The target is the HTH-type transcriptional regulator BetI from Nocardiaceae.

Target sequence: MQSRLPADVRRAQLVQSAIDVAERVGIESLTVRALSEYADVTKGIVQYHFETKQDLVIAMGEHLIVDVTEILHAALDSAVGTHELPGVRGLRELVHSGLSAVWLLIEKSHGRQLLAYEIKTYLLRHRALGSATAAEIASGQYRIRDSEAQLFFENCSDHTGTRWLEPVESIARFGMATLDGLVLRWLVDGDDLEVLAQIDDLSGLIAAKAEDR

Starting minibinder sequence: SPYEVFRKLFKGAEKSDDPKVREYGQKNAEKNEKLLKEYEEKLEAYEKDKSKENRAADRKAYRKAHKEVVKFQFFVYRNVPDPQKLLDELAAQ

Predicted structure:
Amino acid sequence: MQSRLPADVRRAQLVQSAIDVAERVGIESLTVRALSEYADVTKGIVQYHFETKQDLVIAMGEHLIVDVTEILHAALDSAVGTHELPGVRGLRELVHSGLSAVWLLIEKSHGRQLLAYEIKTYLLRHRALGSATAAEIASGQYRIRDSEAQLFFENCSDHTGTRWLEPVESIARFGMATLDGLVLRWLVDGDDLEVLAQIDDLSGLIAAKAEDR
Amino acid sequence: SPYEVFRKLFKGAEKSDDPKVREYGQKNAEKNEKLLKEYEEKLEAYEKDKSKENRAADRKAYRKAHKEVVKFQFFVYRNVPDPQKLLDELAAQ
Repeated sequence: MQSRLPADVRRAQLVQSAIDVAERVGIESLTVRALSEYADVTKGIVQYHFETKQDLVIAMGEHLIVDVTEILHAALDSAVGTHELPGVRGLRELVHSGLSAVWLLIEKSHGRQLLAYEIKTYLLRHRALGSATAAEIASGQYRIRDSEAQLFFENCSDHTGTRWLEPVESIARFGMATLDGLVLRWLVDGDDLEVLAQIDDLSGLIAAKAEDR
Repeated sequence: SPYEVFRKLFKGAEKSDDPKVREYGQKNAEKNEKLLKEYEEKLEAYEKDKSKENRAADRKAYRKAHKEVVKFQFFVYRNVPDPQKLLDELAAQ
């Protein structure tokens, strides 16, 4: 029954250190040696927690998703807690507030967003080289992200007294895929104002898929 | 409801046929049971009285439990050969 919190805490700290290193030097330069030097631990401690670089990269991706999920839920709770307009009009405002909160996090974390795409391409490349485990994990990370979006949209419709006219799973997938495209384009051109305009348009498109109850 | 999905995932993990999943569920059982109890209490209070205070308490309890669900899902994806099948089966009970 005794806790293993020191090992779990150590592992989480190593993952955060790996993210810090990879943000500066890229995943290709992230090594057990580079991580152990940055975190001021032995290579043995790193290897105890991560048998391969792929294991470490997977854990980094999961860590980034958990962080975003916590912030999104807190932002959603704040938006819903102050939101009083019902119906499809209210739904549009609430969806817009939630997507804007996600965007504020993204906008402040350019290096993290670039690393997130680097992690995805790393996992896809290892899938192409025959790694079934990497392929399943890449798919799972997307499924978890889309499931988070689904819960967000369900909360929005419940709070505003509306119902979705299409499967909410499809709406979530559509919204997240669109946001991915906006973010990747922003990483290339830095056009914050265009992203904000497109989030407003996306919110309207999503709300059009619902009706008053 | 999210509460029922979370409950099924946590309780299903404790008695899973997969030994890694079962160990994870049993290791975390006390923590998860406490989180489920708190969420159930706050959810019931909010359903009976839709005040801003009760809503805030419900959403806070939801977030704590949900974070552990996400960690469990990642554990399954890392350690189980057909992870989505296992997760779907747990949620469907």

All structures and effects on binding are computed estimates, and none has been tested experimentally.

## Design 1: R55E

In the starting design, binder R55 on helix 3 hydrogen-bonds to the backbone of target D77 and rests against target V80. Of the start and the R55E variant, the start is predicted to bind better and remains the current lead. The variant cannot be placed reliably on the target, possibly because D77 repels the glutamate.

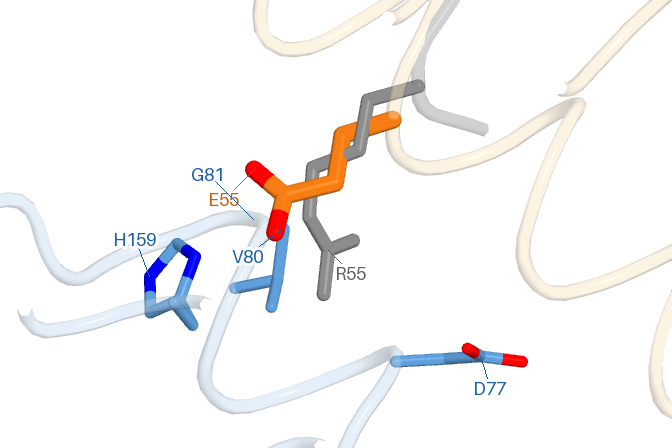
R55E near target D77, V80 and H159, with the old side chain gray, the new one orange and target residues blue. Throughout, dashed lines are the polar contacts of just the one model drawn; the discussion ignores those that don't recur across predictions.

## Design 2: F74M

Binder F74, on helix 3, contacts target E62, I65, V66, Q141 and I144. The predicted effect of F74M on binding is about neutral, and the change is not kept. The binder shifts, and methionine retains target E62, Q141 and I144. A salt bridge to target D77 passes from binder R63 to R55. A flexible hydrophobic side chain apparently substitutes adequately for the ring.

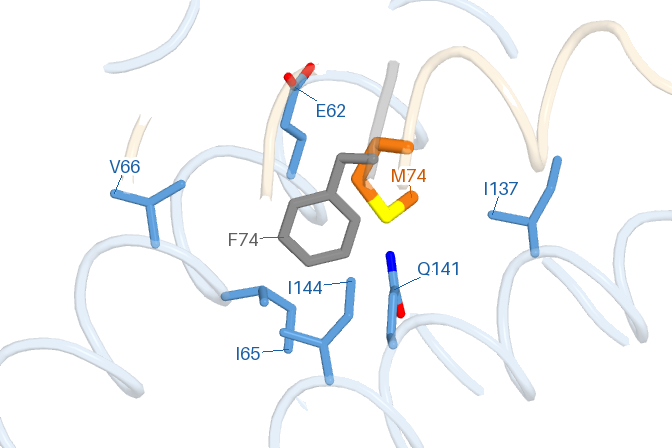
F74M among target E62, I65, V66, Q141 and I144.

## Design 3: R63G

Binder R63, on helix 3, lies against target H73 and forms a salt bridge with target D77. R63G is expected to weaken binding and is dropped. No dependable binding mode emerges. Design 2 tolerates losing this salt bridge, so lost packing or glycine's tendency to destabilize helices may matter more.

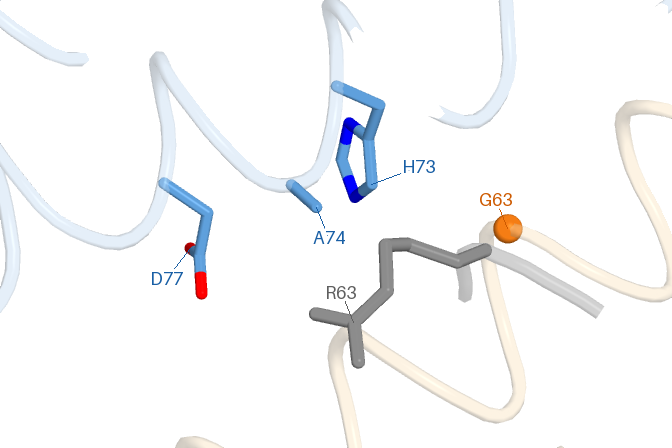
R63G beside target H73, A74 and D77.

## Design 4: R78L/Q84G

Binder R78, on helix 3, touches target I58 and pairs with target E62, while binder Q84, on helix 4, hydrogen-bonds to target R143. Modeling indicates impaired binding for R78L/Q84G, so the current lead stands. The variant's placement is uncertain. Neither new side chain can make the original polar interaction, and either loss could be responsible.

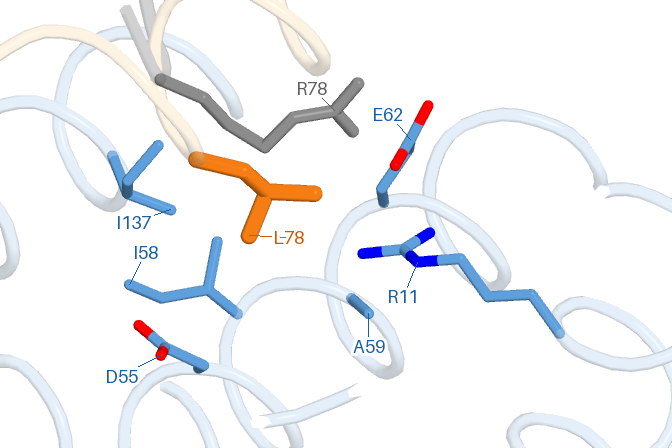
R78L near target I58, E62 and I137.

## Design 5: R59M/F74H

On binder helix 3, R59 forms a salt bridge with target D77, and F74 covers a patch including target I65, V66 and I144. Between R59M/F74H and the current lead, the prediction favors the lead. The variant has no well-defined docking position. Methionine removes a charge pair and histidine brings polarity to a largely nonpolar patch, so both may contribute.

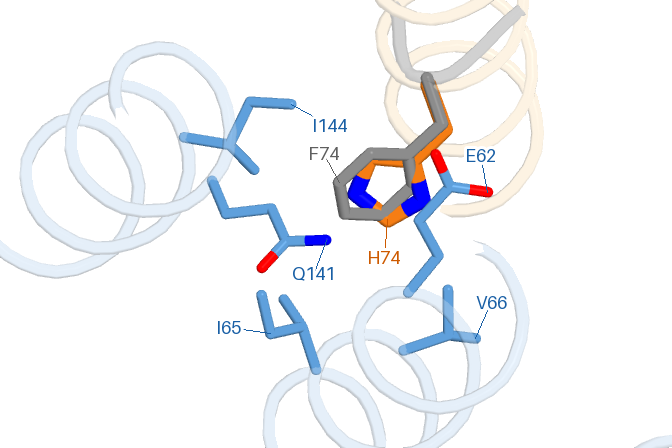
F74H laid onto the earlier design's pose, with target E62, I65, V66 and I144.

## Design 6: V70I/Y77W

On binder helix 3, V70 only grazes target V66, I144 and E148, while Y77 lies over target E136 and G140. The computed effect of V70I/Y77W on binding is strongly favorable, making this the current lead.

Isoleucine now sits against target V66 and I144, and tryptophan adds target I137 and I144 to the tyrosine's contacts. Elsewhere, binder R55 replaces R63 in a salt bridge with target D77. Both larger side chains probably bury more nonpolar surface, although this design cannot divide the credit.

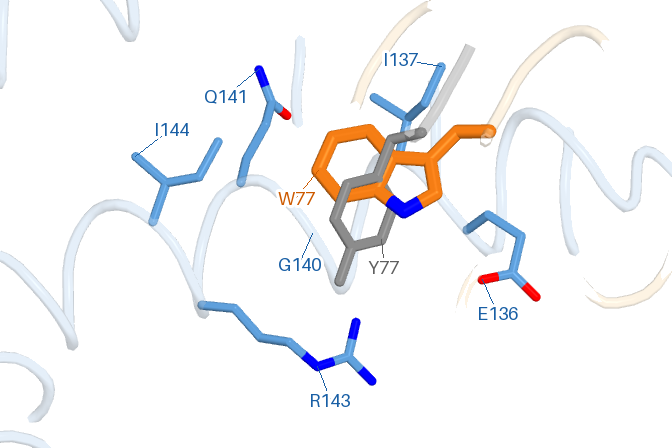
Y77W with target E136, I137, G140 and I144.

## Design 7: R55N/R63Y

In the current lead, binder R55 pairs with target D77, and binder R63 contacts target E70 and H73. R55N/R63Y is expected to weaken binding greatly and is not kept. The modeled complex is too uncertain to assign contacts. Removing two positive charges beside an acidic stretch of the target is a plausible cause.

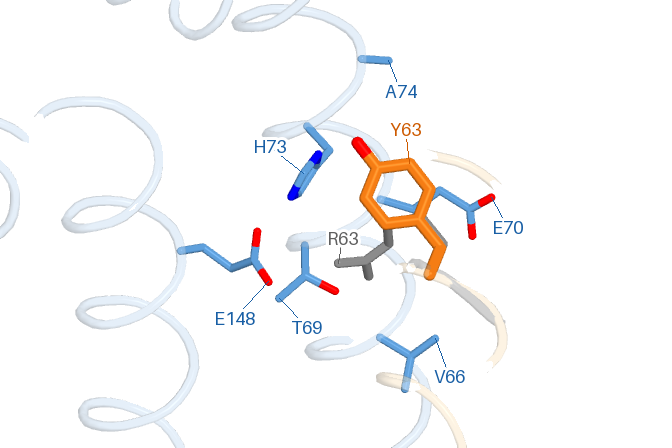
R63Y laid onto the earlier design's pose, with target E70, H73 and A74.

## Design 8: H66R/D82N

Binder H66, on helix 3, makes only glancing contact with target T69, I144 and E148, and binder loop residue D82 has no persistent target partner. Modeling indicates improved binding for H66R/D82N, which becomes the current lead.

Arginine forms a salt bridge with target E148, while the asparagine remains unengaged. Binder R63 also gains a hydrogen bond to target H73. The new charge pair is a likely contributor, but D82N also removes a negative charge, and the effects are not separated.

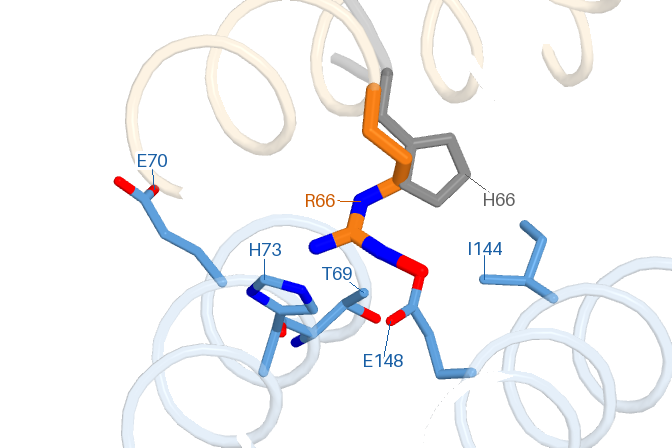
H66R near target T69, I144 and E148.

## Design 9: F74A/Q84I

Binder F74 now contacts target I58, G61, E62, I65, I137 and Q141, and binder Q84 hydrogen-bonds to target R143. Of the current lead and F74A/Q84I, the lead is predicted to bind far better and is retained. The variant finds no reliable orientation. Alanine probably leaves the ring's space unfilled, and isoleucine cannot supply the side-chain hydrogen bond.

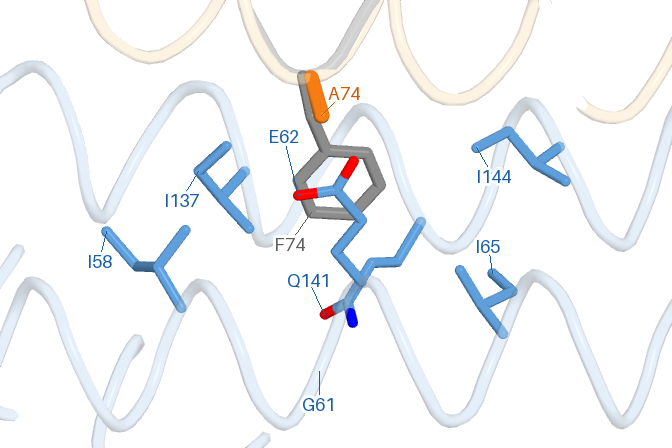
F74A laid onto the earlier design's pose, with target I58, E62, I65 and I137.

## Design 10: Q73W/P83N

Binder Q73, on helix 3, brushes target I144, and binder P83, on helix 4, rests on target E136. The predicted effect of Q73W/P83N on binding is strongly unfavorable, and both changes are dropped.

Tryptophan makes fuller contact with target I144, but asparagine hardly reaches E136, and binder Y62 loses its hydrogen bond to target E148. Other polar contacts form, so the contacts do not readily explain so large a decline. Losing proline's rigidity may play a part.

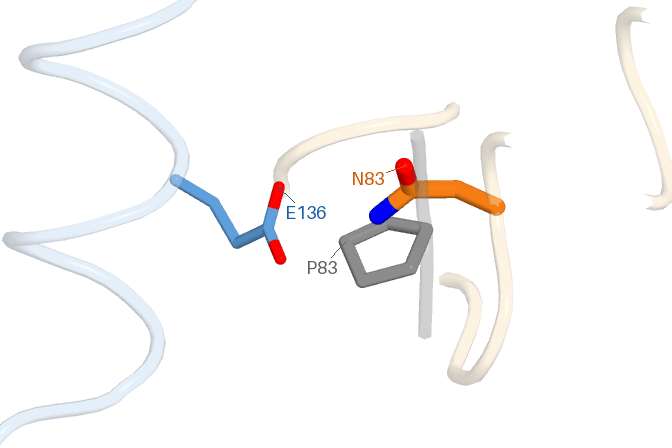
P83N beside target E136.

## Design 11: K67E/I70H

On binder helix 3, K67 touches target V66, and I70 contacts target V66, T69 and I144. K67E/I70H is expected to weaken binding sharply, leaving the current lead in place. No trustworthy complex results. The glutamate may be repelled by target E70, and histidine probably suits the nonpolar patch less well than isoleucine.

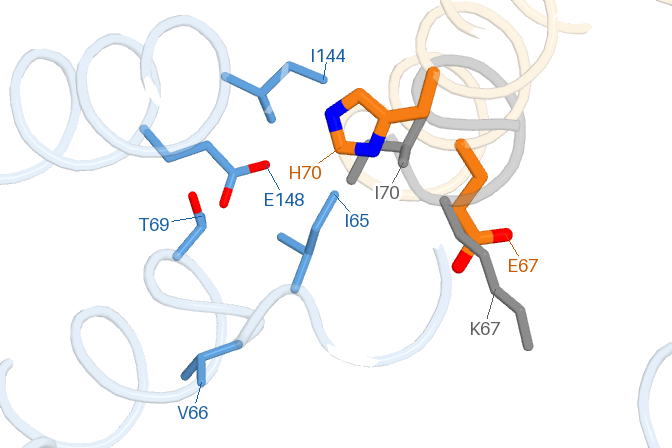
K67E/I70H with target V66, T69, I144 and E148.

## Design 12: R55W

Binder R55 forms a salt bridge with target D77 in the current lead. Modeling indicates improved binding for R55W, and the change is carried forward.

Tryptophan hydrogen-bonds to the backbone of target D77 and lies against target V80, G81, N155 and H159. Binder Y46 gains a hydrogen bond to target H159, and binder K52 and R63 form salt bridges with target E84 and E70, respectively. The indole offers both a hydrogen-bond donor and a broad surface, which apparently outweigh the lost charge pair.

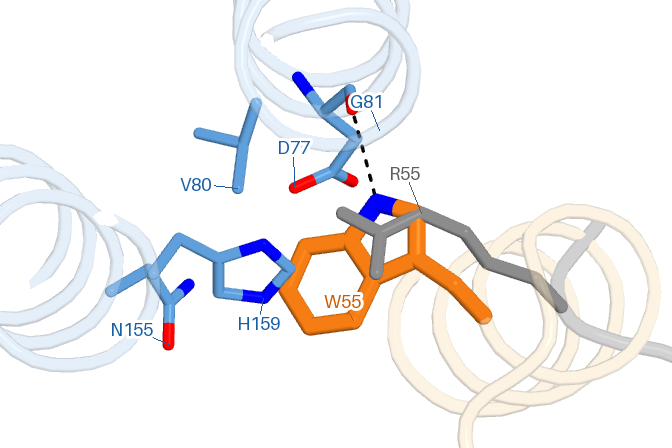
R55W among target D77, V80, G81, N155 and H159.

## Design 13: W55T

Binder W55 spans target D77, V80, G81, N155 and H159. Between the current lead and W55T, the better predicted binder is the lead, so tryptophan stays. Threonine makes no lasting target contact, and the links from binder Y46 and K52 to target H159 and E84 disappear. It is probably too short to bridge the target helices here.

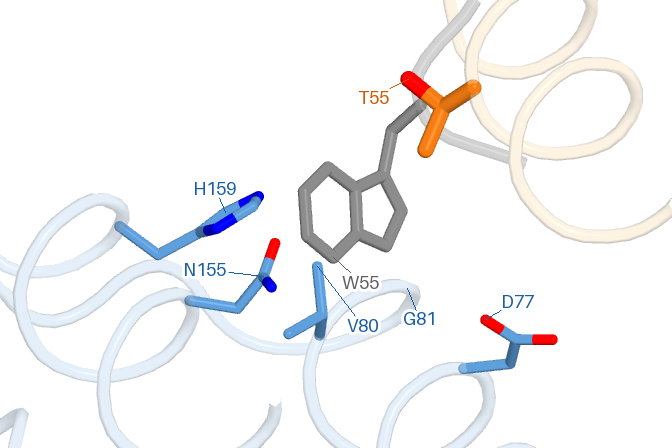
W55T near target D77, V80, N155 and H159.

## Design 14: R66S/W77Y

Binder R66 pairs with target E148, and binder W77 covers target E136, I137, G140 and I144. The computed effect of R66S/W77Y on binding is strongly unfavorable, and neither change is kept. Serine replaces the salt bridge with a hydrogen bond, and tyrosine retains only target I137 and G140. Lost charge attraction and reduced burial may both contribute.

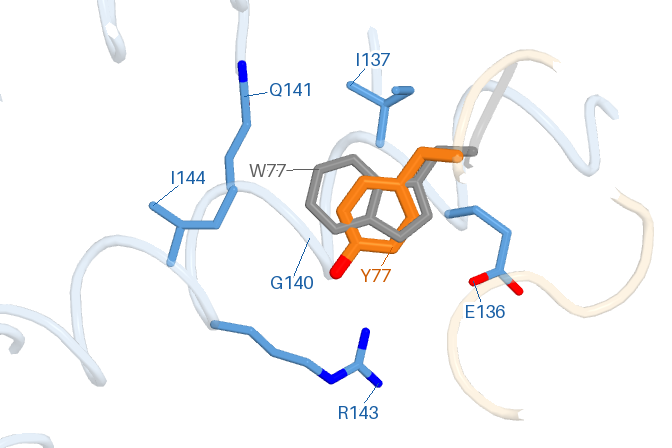
W77Y with target E136, I137, G140 and I144.

## Design 15: W77K

The ring of binder W77 lies across target G140, reaching E136, I137 and I144 on the same helix. W77K is expected to weaken binding greatly and is dropped. Lysine forms a salt bridge with target E136 but loses the ring's packing and approaches the like charge of target R143. This suggests that the surface left open by glycine needs a broad ring more than a charge partner.

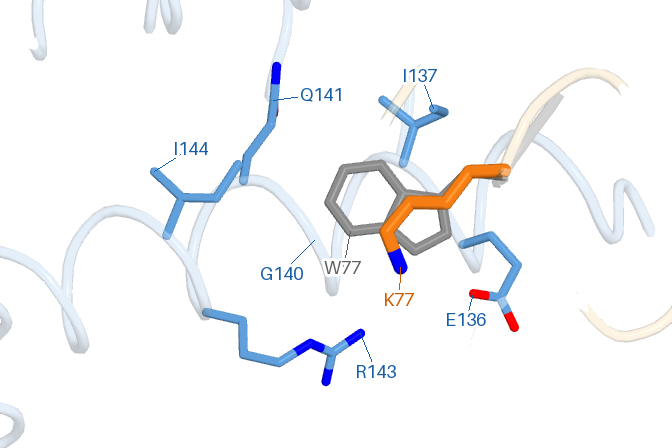
W77K near target E136, G140, R143 and I144.

## Design 16: F74A/P83H

Binder F74 contacts target E62 and I137 in the current lead, and binder P83 touches target E136. Modeling indicates severely impaired binding for F74A/P83H, so the lead is unchanged. Alanine keeps only target E62, while histidine adds a hydrogen bond to target E136. As in design 9, lost bulk at position 74 is a plausible cause, but neither design isolates F74A.

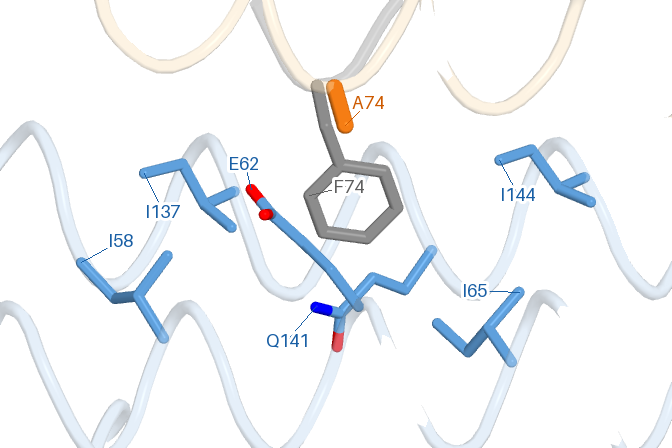
F74A among target I58, E62, I65 and I137.

## Final design and target preferences

The best design overall is design 12, which carries R55W/H66R/V70I/Y77W/D82N and is predicted to bind far better than the start, with a confidently modeled interface.

Final sequence: SPYEVFRKLFKGAEKSDDPKVREYGQKNAEKNEKLLKEYEEKLEAYEKDKSKENWAADRKAYRKARKEVIKFQFFVWRNVPNPQKLLDELAAQ

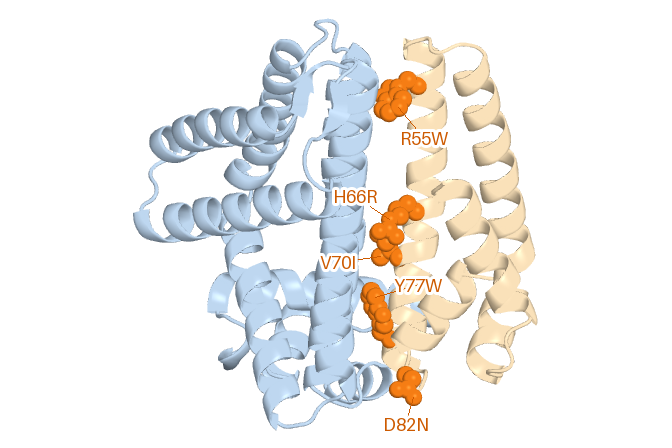
The final complex, with the target pale blue, the binder pale orange and side chains that differ from the start as orange spheres.

The predictions favor a binder whose helix 3 combines large hydrophobic side chains with positive charges. Tryptophan suits binder position 55, against target V80 and H159, and position 77, over target G140. Between them, the favored designs carry isoleucine at 70 and phenylalanine at 74, where methionine performs comparably in the starting design.

Binder R59, R63, R66 and R78 complement target D77, E70, E148 and E62, respectively. Binder P83 and Q84 extend the interface to target E136 and R143. The predictions disfavor glutamate or threonine at binder position 55, glycine at 63 and lysine at 77. Less directly, paired changes argue against alanine at 74, histidine at 70 or 74, glutamate at 67, and removing the final design's interface arginines.